The binder covered a two-part surface on a glycoside hydrolase family 23 protein from Hypocreales: a greasy N-terminal stretch, and a more polar patch of loops and short helices with exposed backbone groups. The structures and the direction of each binding change were predicted computationally, and none was confirmed by measurement.

Target sequence: MKFSFASLLACAGLATALPSSVISSTELSAPEGVNIESRSTNGNVTDKGIARFDNGNIWDGQGNGTDSYKLYLGNGTTAAGWPSIESWVSFGNMFENYKLTIQWACQNLNWRLPNNNDDEIEAIYNGIQLAANATGVDHRFILAVIMQESHGCPRVNTTNLGVRNPGLMQNHNGDASCNDNKKLTTPCPTSTIHKMIMEGTAGTSSGAGLSHCINESGRSDVSDYYRAARIYNSGSLSKTGDLQSNIATHCYASDIANRLTGWVYAKSTCTCDTDPKSCNVSKN

Starting 94-residue minibinder: MSEEERAEARRRLQKLIKGVNMLVKAVFAAKGRKLKGASQEIVIEEGILRVEMEIAPSGEEITVEVPLPDDLFDDEAANRFFEELREKLEELLG

Here is the predicted structure of the unmutated complex.
């Protein structure tokens, strides 16, 4: 039995107020399916004020932050109430605070998926540091996106909606996976975990990584990251500049901002699905 | 639909929307054309996705319409949707 696309959208509460999106002109990579080393790694953060190269400094923030959730709406600026970069937690504390979540991530997604072992958790840590060093993407932002997309489960399902969306970062047109068509790889090899994170951060020949999203966002303040989170999730910014509007996953950028300031276990206060007018999500 | 099913449908719709944006960018790049902007509209009454694009620097507006996938949870339906979208974009851009 098939569900019509229109019926599914109506049942999911996505009727008439569905997203519209705007994309900037970009130079896109070569045809899909070509994986040449020189083409897969041209993904550095270009703004030197945003780029971060010293991945040996893991005490680079406000310690543990606060395990709470505040709903952030608007354009990602501090003027709109979004957290300043000075309020971000340190990477070392952030990773430690997520370690239990990462350990149980696979079974929490699906009881049939084996959990991470210690080597896999270490590979995630080291993969983030390698990708941050290679690209200049802040390692806290990489970790926040990993937690948002997979909770740290390297065996999260690969989605094949026109192209592959595999692995820890669920990146568009990624190669690395430890779950292809329910063929699990347990343990997920260190090299595969590192590749998942590098592809999601630096991009592939046919898919944008976090570095590309940061560059496309084109800001020199903290909103650069929150805008990049939306671009990573949807491929575009909204017409109004609101990060919660015209997108199916309304609170993606708000969740990233909360992870960066210490959110681990607190209940999300995102109301965008249950009370859409509280979030202006029906406004284009 | 359960709350879990609604959340999964939203995630799949979000990946579809991202895929459309990335395909438009890729086809423009392959044709050596510059995209000033694009927008999308799901037209439920007609069962289509409408993609509106503005070409740089001329400002020319072009539009492509593609039938939506029959089933968002069917990978083959999604593949046919993107194949048709690609073909229409390539025809329109020459």
């Amino acid at each position: 039995m098939k569900f019509s696309f229109a019926s599914l959208l109506a049942c999911a509460g996505l009727a008439t107020a569905l997203p519209s999106s705007v994309i900037s002109s970009t130079e896109l990579s070569a045809p899909e399916g070509v994986n040449i080393e020189s083409r897969s790694t041209n993904g550095n953060v270009t703004d030197k004020g945003i780029a971060r190269f010293d991945n040996g400094n893991i005490w680079d923030g406000q310690g543990n932050g606060t395990d709470s959730y505040k709903l952030y709406l608007g354009n990602g600026t501090t003027a709109a109430g979004w957290p300043s970069i000075e309020s971000w937690v340190s990477f070392g504390n952030m990773f430690e605070n997520y370690k239990l979540t990462i350990q149980w991530a696979c079974q929490n997604l699906n009881w049939r998926l084996p959990n991470n072992n210690d080597d896999e958790i270490e590979a995630i840590y080291n993969g983030i540091q390698l990708a941050a060093n290679a690209t200049g993407v802040d390692h806290r932002f990489i970790l926040a996106v990993i937690m948002q997309e997979s909770h740290g489960c390297p065996r999260v399902n690969t989605t094949n909606l026109g192209v592959r969306n595999p692995g820890l970062m669920q990146n568009h047109n990624g190669d690395a996976s430890c779950n292809d068509n329910k063929k699990l790889t347990t343990p997920c090899p260190t090299s595969t975990i590192h590749k998942m994170i590098m592809e999601g951060t630096a991009g592939t020949s046919s898919g944008a990584g976090l570095s590309h999203c940061i560059n496309e966002s084109g800001r020199s303040d903290v909103s650069d990251y929150y805008r990049a989170a939306r671009i990573y999730n949807s491929g575009s910014l909204s017409k109004t500049g609101d990060l919660q509007s015209n997108i199916a996953t309304h609170c993606y950028a708000s969740d990233i901002a909360n992870r960066l300031t210490g959110w681990v276990y607190a209940k999300s206060t995102c109301t965008c699905d249950t009370d859409p007018k509280s979030c202006n999500v029906s406004k284009n | 639909m359960s709350e879990e099913e609604r959340a999964e449908a939203r995630r799949r719709l979000q990946k579809l929307i991202k895929g459309v944006n990335m395909l438009v960018k890729a086809v423009f790049a392959a044709k050596g054309r510059k995209l000033k902007g694009a927008s999308q509209e799901i037209v439920i009454e007609e069962g289509i996705l409408r993609v509106e694009m503005e070409i740089a620097p001329s400002g020319e507006e072009i539009t492509v319409e593609v039938p939506l996938p029959d089933d968002l949870f069917d990978d083959e339906a999604a593949n046919r949707f993107f194949e048709e979208l690609r073909e229409k974009l390539e025809e329109l851009l020459g």

Each step was made from the working design, meaning the best variant so far. Target residues are labelled as such, and all others are the binder's.

## Step 1: Lys18→Asn + Lys25→Leu + Ala26→Lys + Gln40→Leu

In the first helix, Lys18 hydrogen-bonded to the backbone of target Tyr232 and Lys25 formed a salt bridge with target Glu216. Ala26 and Gln40 made little or no contact. This variant was predicted to engage the target far less strongly than the working design did. It could not be placed reliably, possibly because both lysine anchors were gone.

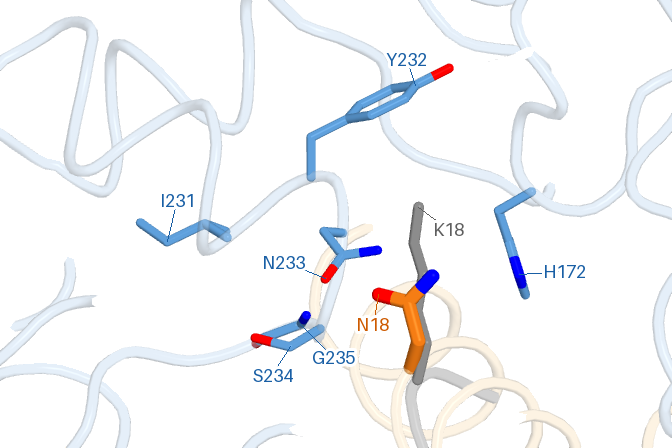
Lys18→Asn, with the old side chain gray, the new one orange, and target residues including His172 and Tyr232 blue. Each close-up shows one of several predicted models, with close polar atoms joined by dashes; the text goes by what most predictions agree on, which may be fewer bonds.

## Step 2: Arg10→Leu + Lys18→Tyr + Ile42→Phe

Arg10 paired with target Asp273, Lys18 lay against target His172, and Ile42, on the first strand, touched target Leu9 and Leu18. Computationally, this binder bound very unfavorably compared with the working design. No dependable pose emerged, so lost charge and added bulk both remained suspects.

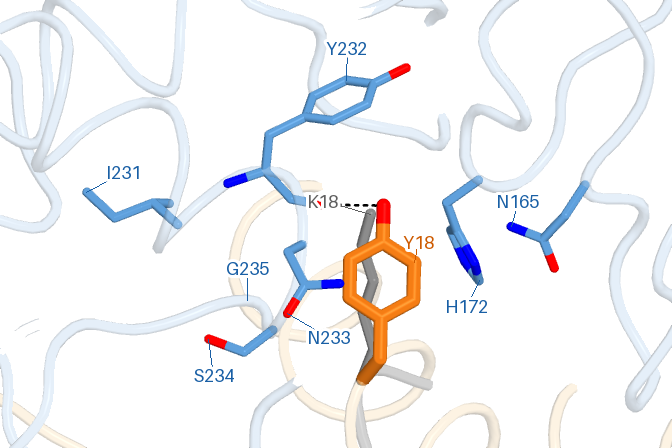
Lys18→Tyr beside target Asn165, His172 and Tyr232.

## Step 3: Arg10→Ser + Arg12→Asn + Ala38→Leu

Besides its salt bridge, Arg10 bonded to the backbone of target Ala12, while Arg12 and Ala38 only grazed the target. Basically, these substitutions left predicted binding about where it was. Ser10 brushed target Leu14, Asn12 met target Leu161, and a shift brought Ile17 onto target Ile247. Either the Arg10 contacts were dispensable or the new ones compensated.

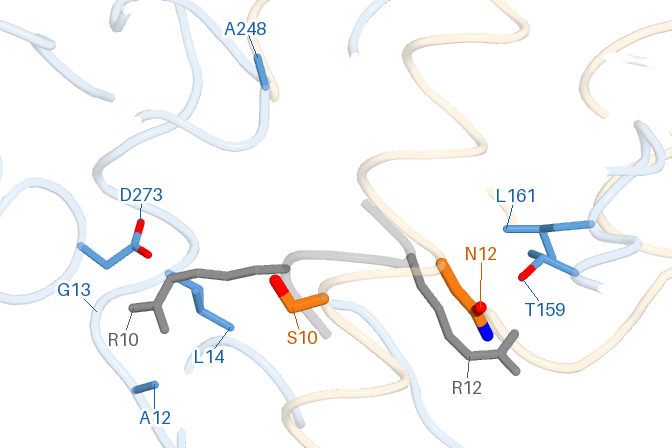
Arg10→Ser + Arg12→Asn near target Leu14, Leu161 and Asp273.

## Step 4: Pro69→Asp

Pro69 sat in a loop against target Phe5. Its replacement was worth a look because it hardly moved modelled binding. Asp69 found no steady partner, which suggested that the proline contact contributed little.

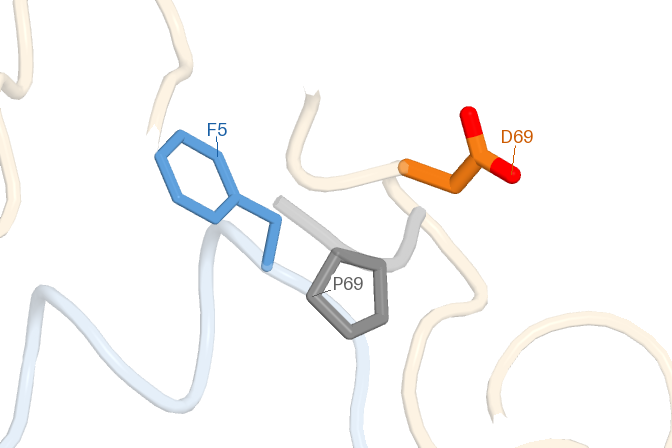
Pro69→Asp beside target Phe5.

## Step 5: Ile17→Pro

Ile17, midway along the first helix, only skimmed target Ser234. The proline variant was predicted to engage far less strongly than the working design, still the starting sequence. No reliable pose was found. Proline lacks the backbone hydrogen a helix needs, so it probably distorted the main binding helix.

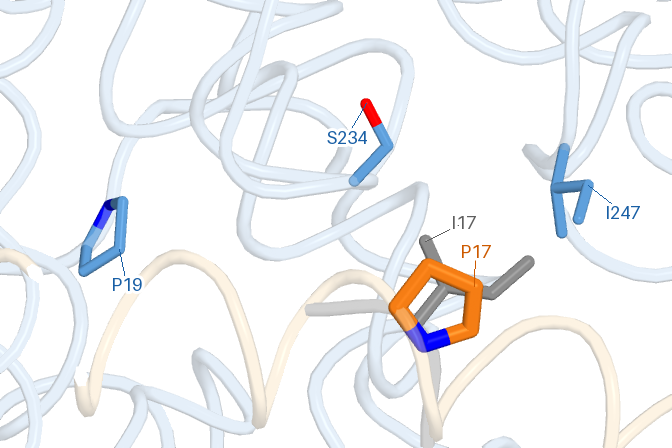
Ile17→Pro near target Pro19, Ser234 and Ile247.

## Step 6: Arg6→Leu + Ile44→Glu + Phe82→Val

Arg6 touched target Ala12, loop residue Ile44 touched target Ala6, Ala15 and Leu18, and Phe82, on the second helix, covered target Leu161 and Gly162. Computationally, this binder bound far more favorably, and it became the working design. In a shifted pose, Leu6 grazed target Leu8, Glu44 met target Ala6 and Leu9, and Val82 kept target Gly162. Leucine may have suited the greasy stretch better than arginine, though no substitution was isolated.

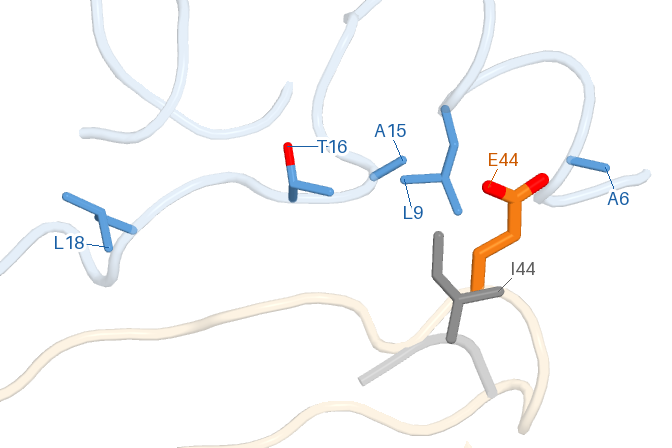
Ile44→Glu among target Ala6, Leu9, Ala15 and Leu18.

## Step 7: Ser39→Asp

Ser39, on the first strand, had no steady target contact. Basically, aspartate pushed predicted binding downward, and it was set aside. Asp39 did hydrogen-bond to target Ser238 and the backbone of target Lys239, but the binder shifted, separating Arg10 from target Asp273 and Leu13 from target Ile247. Those losses may have outweighed the new bonds.

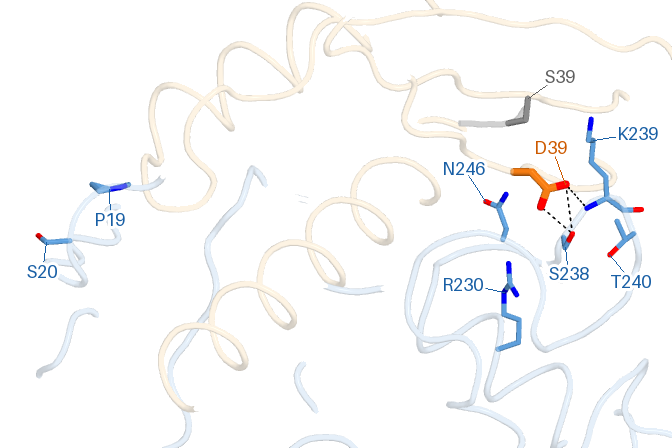
Ser39→Asp beside target Ser238, Lys239 and Asn246.

## Step 8: Ala9→Leu + Arg10→Gly + Ala38→Ser + Asn79→Ser

Ala9 rested on target Leu8 and Arg10 bonded to the backbone of target Asp273, while Ala38 and Asn79 made little or no contact. This set deserved a look because it impaired modelled binding. Leu9 reached target Phe3, but Gly10 kept almost no contact and Leu13 left target Leu8. Glycine may also have loosened the helix.

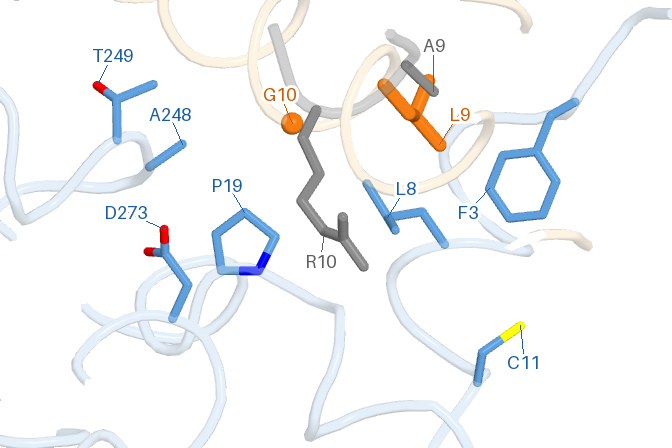
Ala9→Leu + Arg10→Gly near target Phe3, Leu8 and Asp273.

## Step 9: Lys15→Leu + Ser39→Asp + Glu44→Ile + Val82→Phe

Lys15 hydrogen-bonded to target Thr159 and Gln170, and Ser39 was unengaged. Glu44 touched target Ala6 and Leu9, and Val82 touched target Gly162. The variant was predicted to engage more strongly than the working design and replaced it, returning positions 44 and 82 to their starting residues.

Leu15 nestled against target Thr159, Leu161 and Asn165, and Asp39 again bonded to target Ser238 and Lys239. Ile44 met target Phe5 and Leu9, and Phe82 met target Leu28. Since Asp39 alone had been unfavorable, the added hydrophobic packing plausibly supplied the gain or let the aspartate pay off.

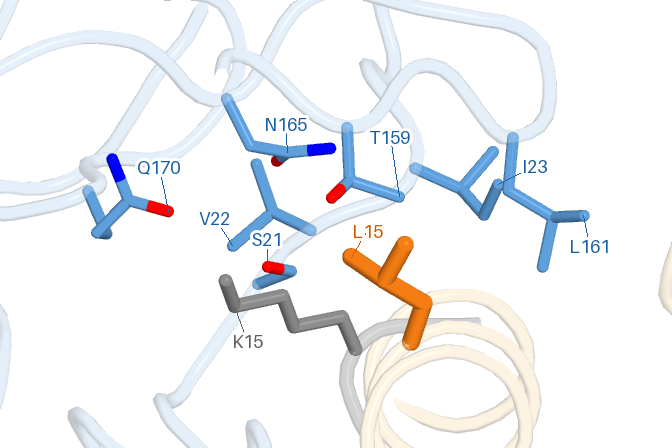
Lys15→Leu among target Thr159, Leu161, Asn165 and Gln170.

## Step 10: Leu35→Tyr

Loop residue Leu35 only brushed target Ser236. Computationally, the tyrosine binder bound very unfavorably compared with the working design. Tyr35 made the same faint contact, while Arg10 and Gln14 lost hydrogen bonds to the target backbone and other contacts formed. The contacts did not readily explain so large a drop.

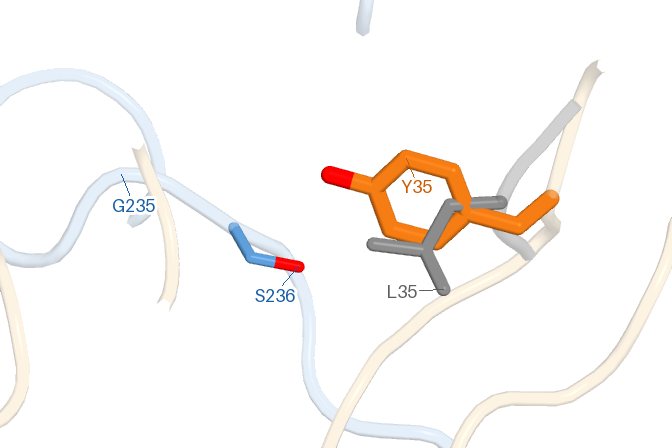
Leu35→Tyr beside target Gly235 and Ser236.

## Step 11: Lys18→Arg

Lys18 bonded to the backbone of target Tyr232 and lay along target Asn233 and Ser234. Basically, arginine pushed predicted binding upward, and it was carried forward. Arg18 kept those contacts, leaned on target His172, and added hydrogen bonds to target Asn165 and the backbone of target Gln170. Nearby, Arg11 gained a salt bridge with target Glu149. The broad guanidinium group probably bridged partners that lysine's single amine could not reach together.

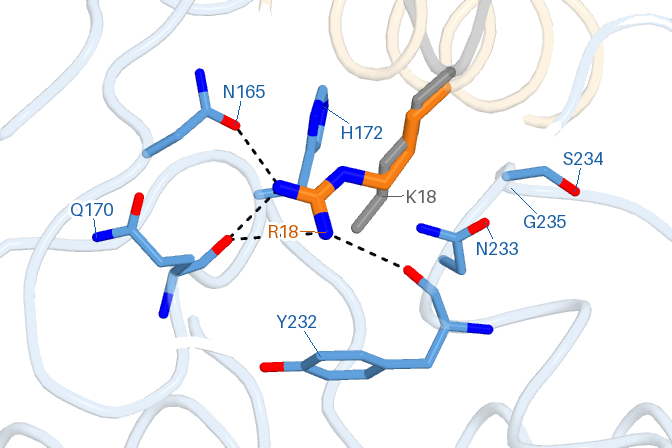
Lys18→Arg among target Asn165, Gln170, His172 and Tyr232.

## Step 12: Ala7→Glu + Ala9→Arg + Arg12→Asn

Ala7 grazed target Thr16, Ala9 fitted against target Phe3 and Leu8, and Arg12 touched target Thr159. The trio was worth a look because it weakened computed binding. The pose shifted, leaving all three new side chains with faint contact at most. A long, charged residue at position 9 likely suited that hydrophobic spot poorly, although it was not tested alone.

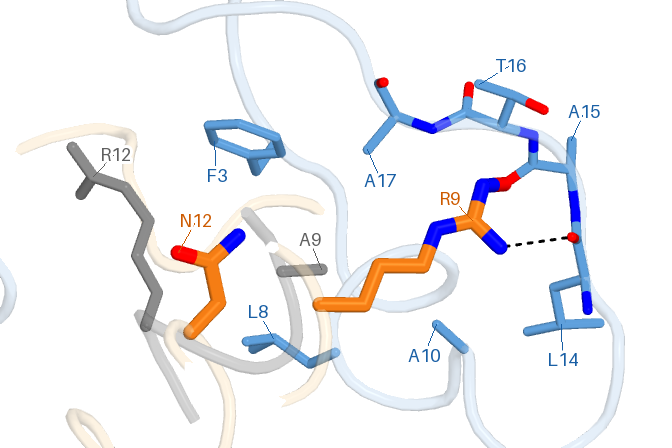
Ala9→Arg + Arg12→Asn with target Phe3, Leu8, Leu14 and Ala15.

## Step 13: Arg10→Thr + Arg18→Tyr + Ala38→Ile + Asp39→Asn

Arg10 bonded to the backbone of target Cys11, Arg18 held its polar network, Ala38 paired backbones with target Leu237, and Asp39 bonded to target Ser238. This variant was predicted to engage far less strongly than the working design. Ile38 preserved the backbone pairing, but Thr10 and Tyr18 made no hydrogen bonds to the target, Asn39 lost target Ser238, and Arg11 lost its salt bridge. The combined polar losses were the likely cause.

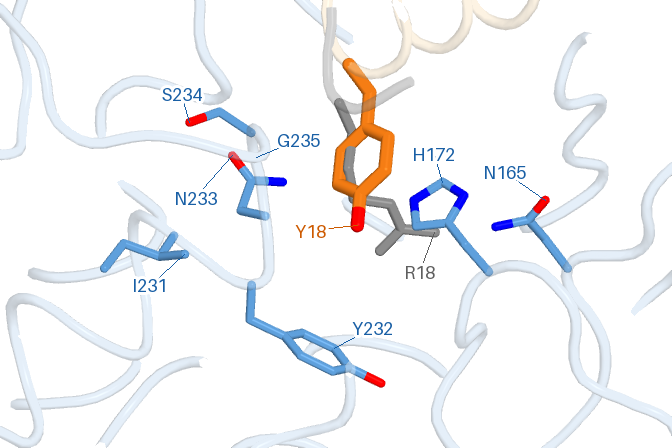
Arg18→Tyr beside target His172, Ser234 and Gly235.

## Step 14: Arg86→Asp

Arg86, on the second helix, had no lasting contact with the target. Computationally, the aspartate binder bound comparably to the working design, which stayed unchanged. Asp86 was equally unengaged, presumably why the charge reversal was tolerated.

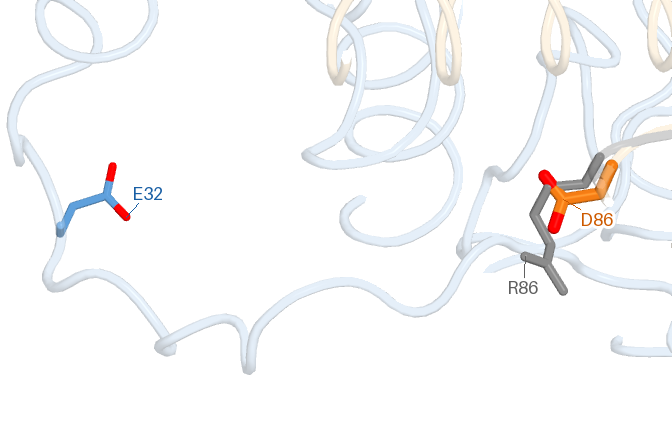
Arg86→Asp with target Glu32.

## Step 15: Arg10→Leu + Arg18→Lys + Gly19→Asn + Ala38→Leu

Arg10, Arg18 and Ala38 held the bonds described in step 13, and Gly19 skimmed target His172. Basically, this set pushed predicted binding sharply downward. Leu10 found hydrophobic contacts, Leu38 kept the backbone pairing, and Asn19 bonded to target His172. However, Lys18 missed target Asn165 and Gln170, and Arg11 lost target Glu149 and Gln170. The gains apparently could not replace that network.

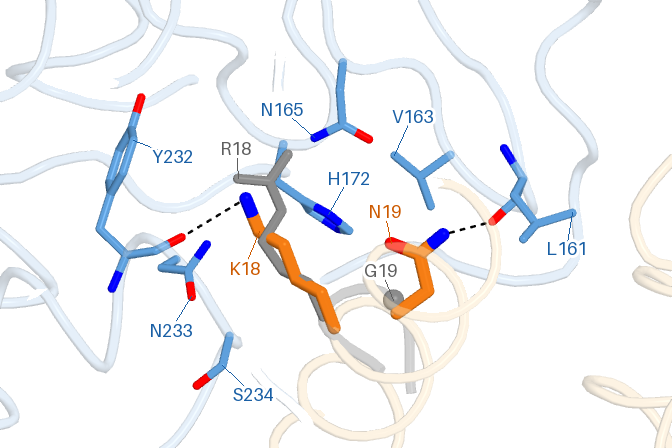
Arg18→Lys + Gly19→Asn near target Leu161, Asn165, His172 and Tyr232.

## Step 16: Met1→Pro + Arg10→Ser + Arg18→Asn + Ile44→Tyr

Met1 grazed the target's N-terminal helix, Arg10 and Arg18 bonded to its backbone, and Ile44 lay on target Phe5, Ala6 and Leu9. The combination merited a look because it severely impaired modelled binding. There was no trustworthy pose to inspect, but Asn18 was probably too short to span the arginine's partners.

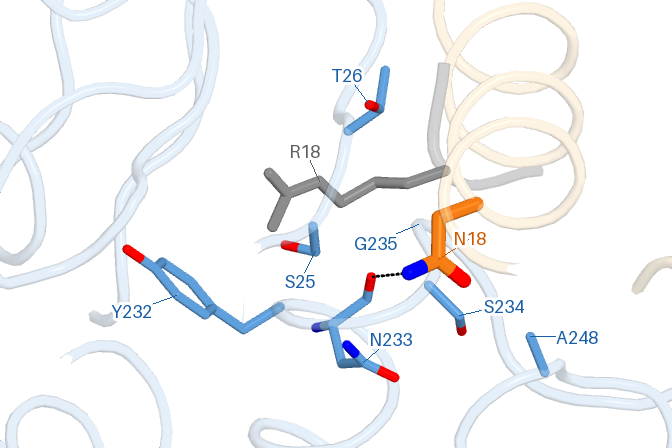
Arg18→Asn near target Tyr232, Asn233 and Ser234.

## The resulting design

The best of the series came from step 11. It differed from the start by Arg6→Leu + Lys15→Leu + Lys18→Arg + Ser39→Asp and was predicted to bind far better, with a confidently modelled interface.

Final sequence: MSEEELAEARRRLQLLIRGVNMLVKAVFAAKGRKLKGADQEIVIEEGILRVEMEIAPSGEEITVEVPLPDDLFDDEAANRFFEELREKLEELLG

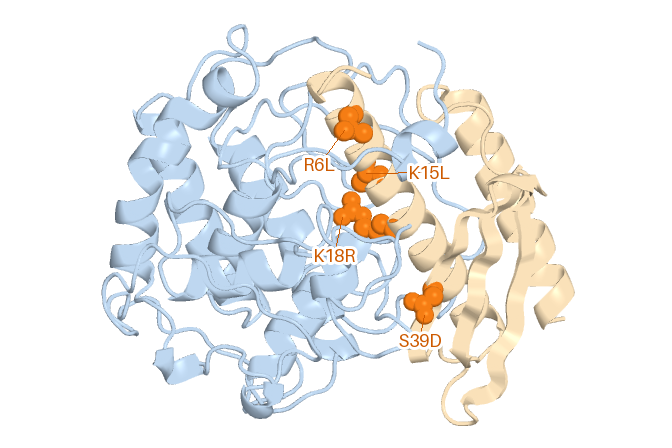
The whole final complex, with the target pale blue, the binder pale orange, and side chains that differ from the start as orange spheres.

## What this target wanted

The predictions favored an intact first helix with chemistry matched to each patch. On the polar side, that meant long, basic side chains: Arg11 at target Glu149, Lys25 at target Glu216, and especially Arg18 bridging target Asn165, Gln170 and Tyr232. Lys18→Arg was the only substitution that improved predicted binding on its own.

On the target's greasy N-terminal stretch, the favored design placed nonpolar Leu6, Ala9, Leu13, Ile42 and Ile44, although glutamate also served at position 44. Leu15 covered target Leu161. Along the first strand, Ala38 paired backbones with target Leu237, and Asp39 bonded to target Ser238 and Lys239, but the aspartate was favored only in combination.

The predictions argued against proline within the binding helix and tyrosine at position 35. Less directly, since these came in groups, they disfavored asparagine or tyrosine at 18, arginine at 9 and glycine at 10. Positions 69 and 86 tolerated aspartate, while extra contacts gave no net benefit in variants that gave up the network around Arg18.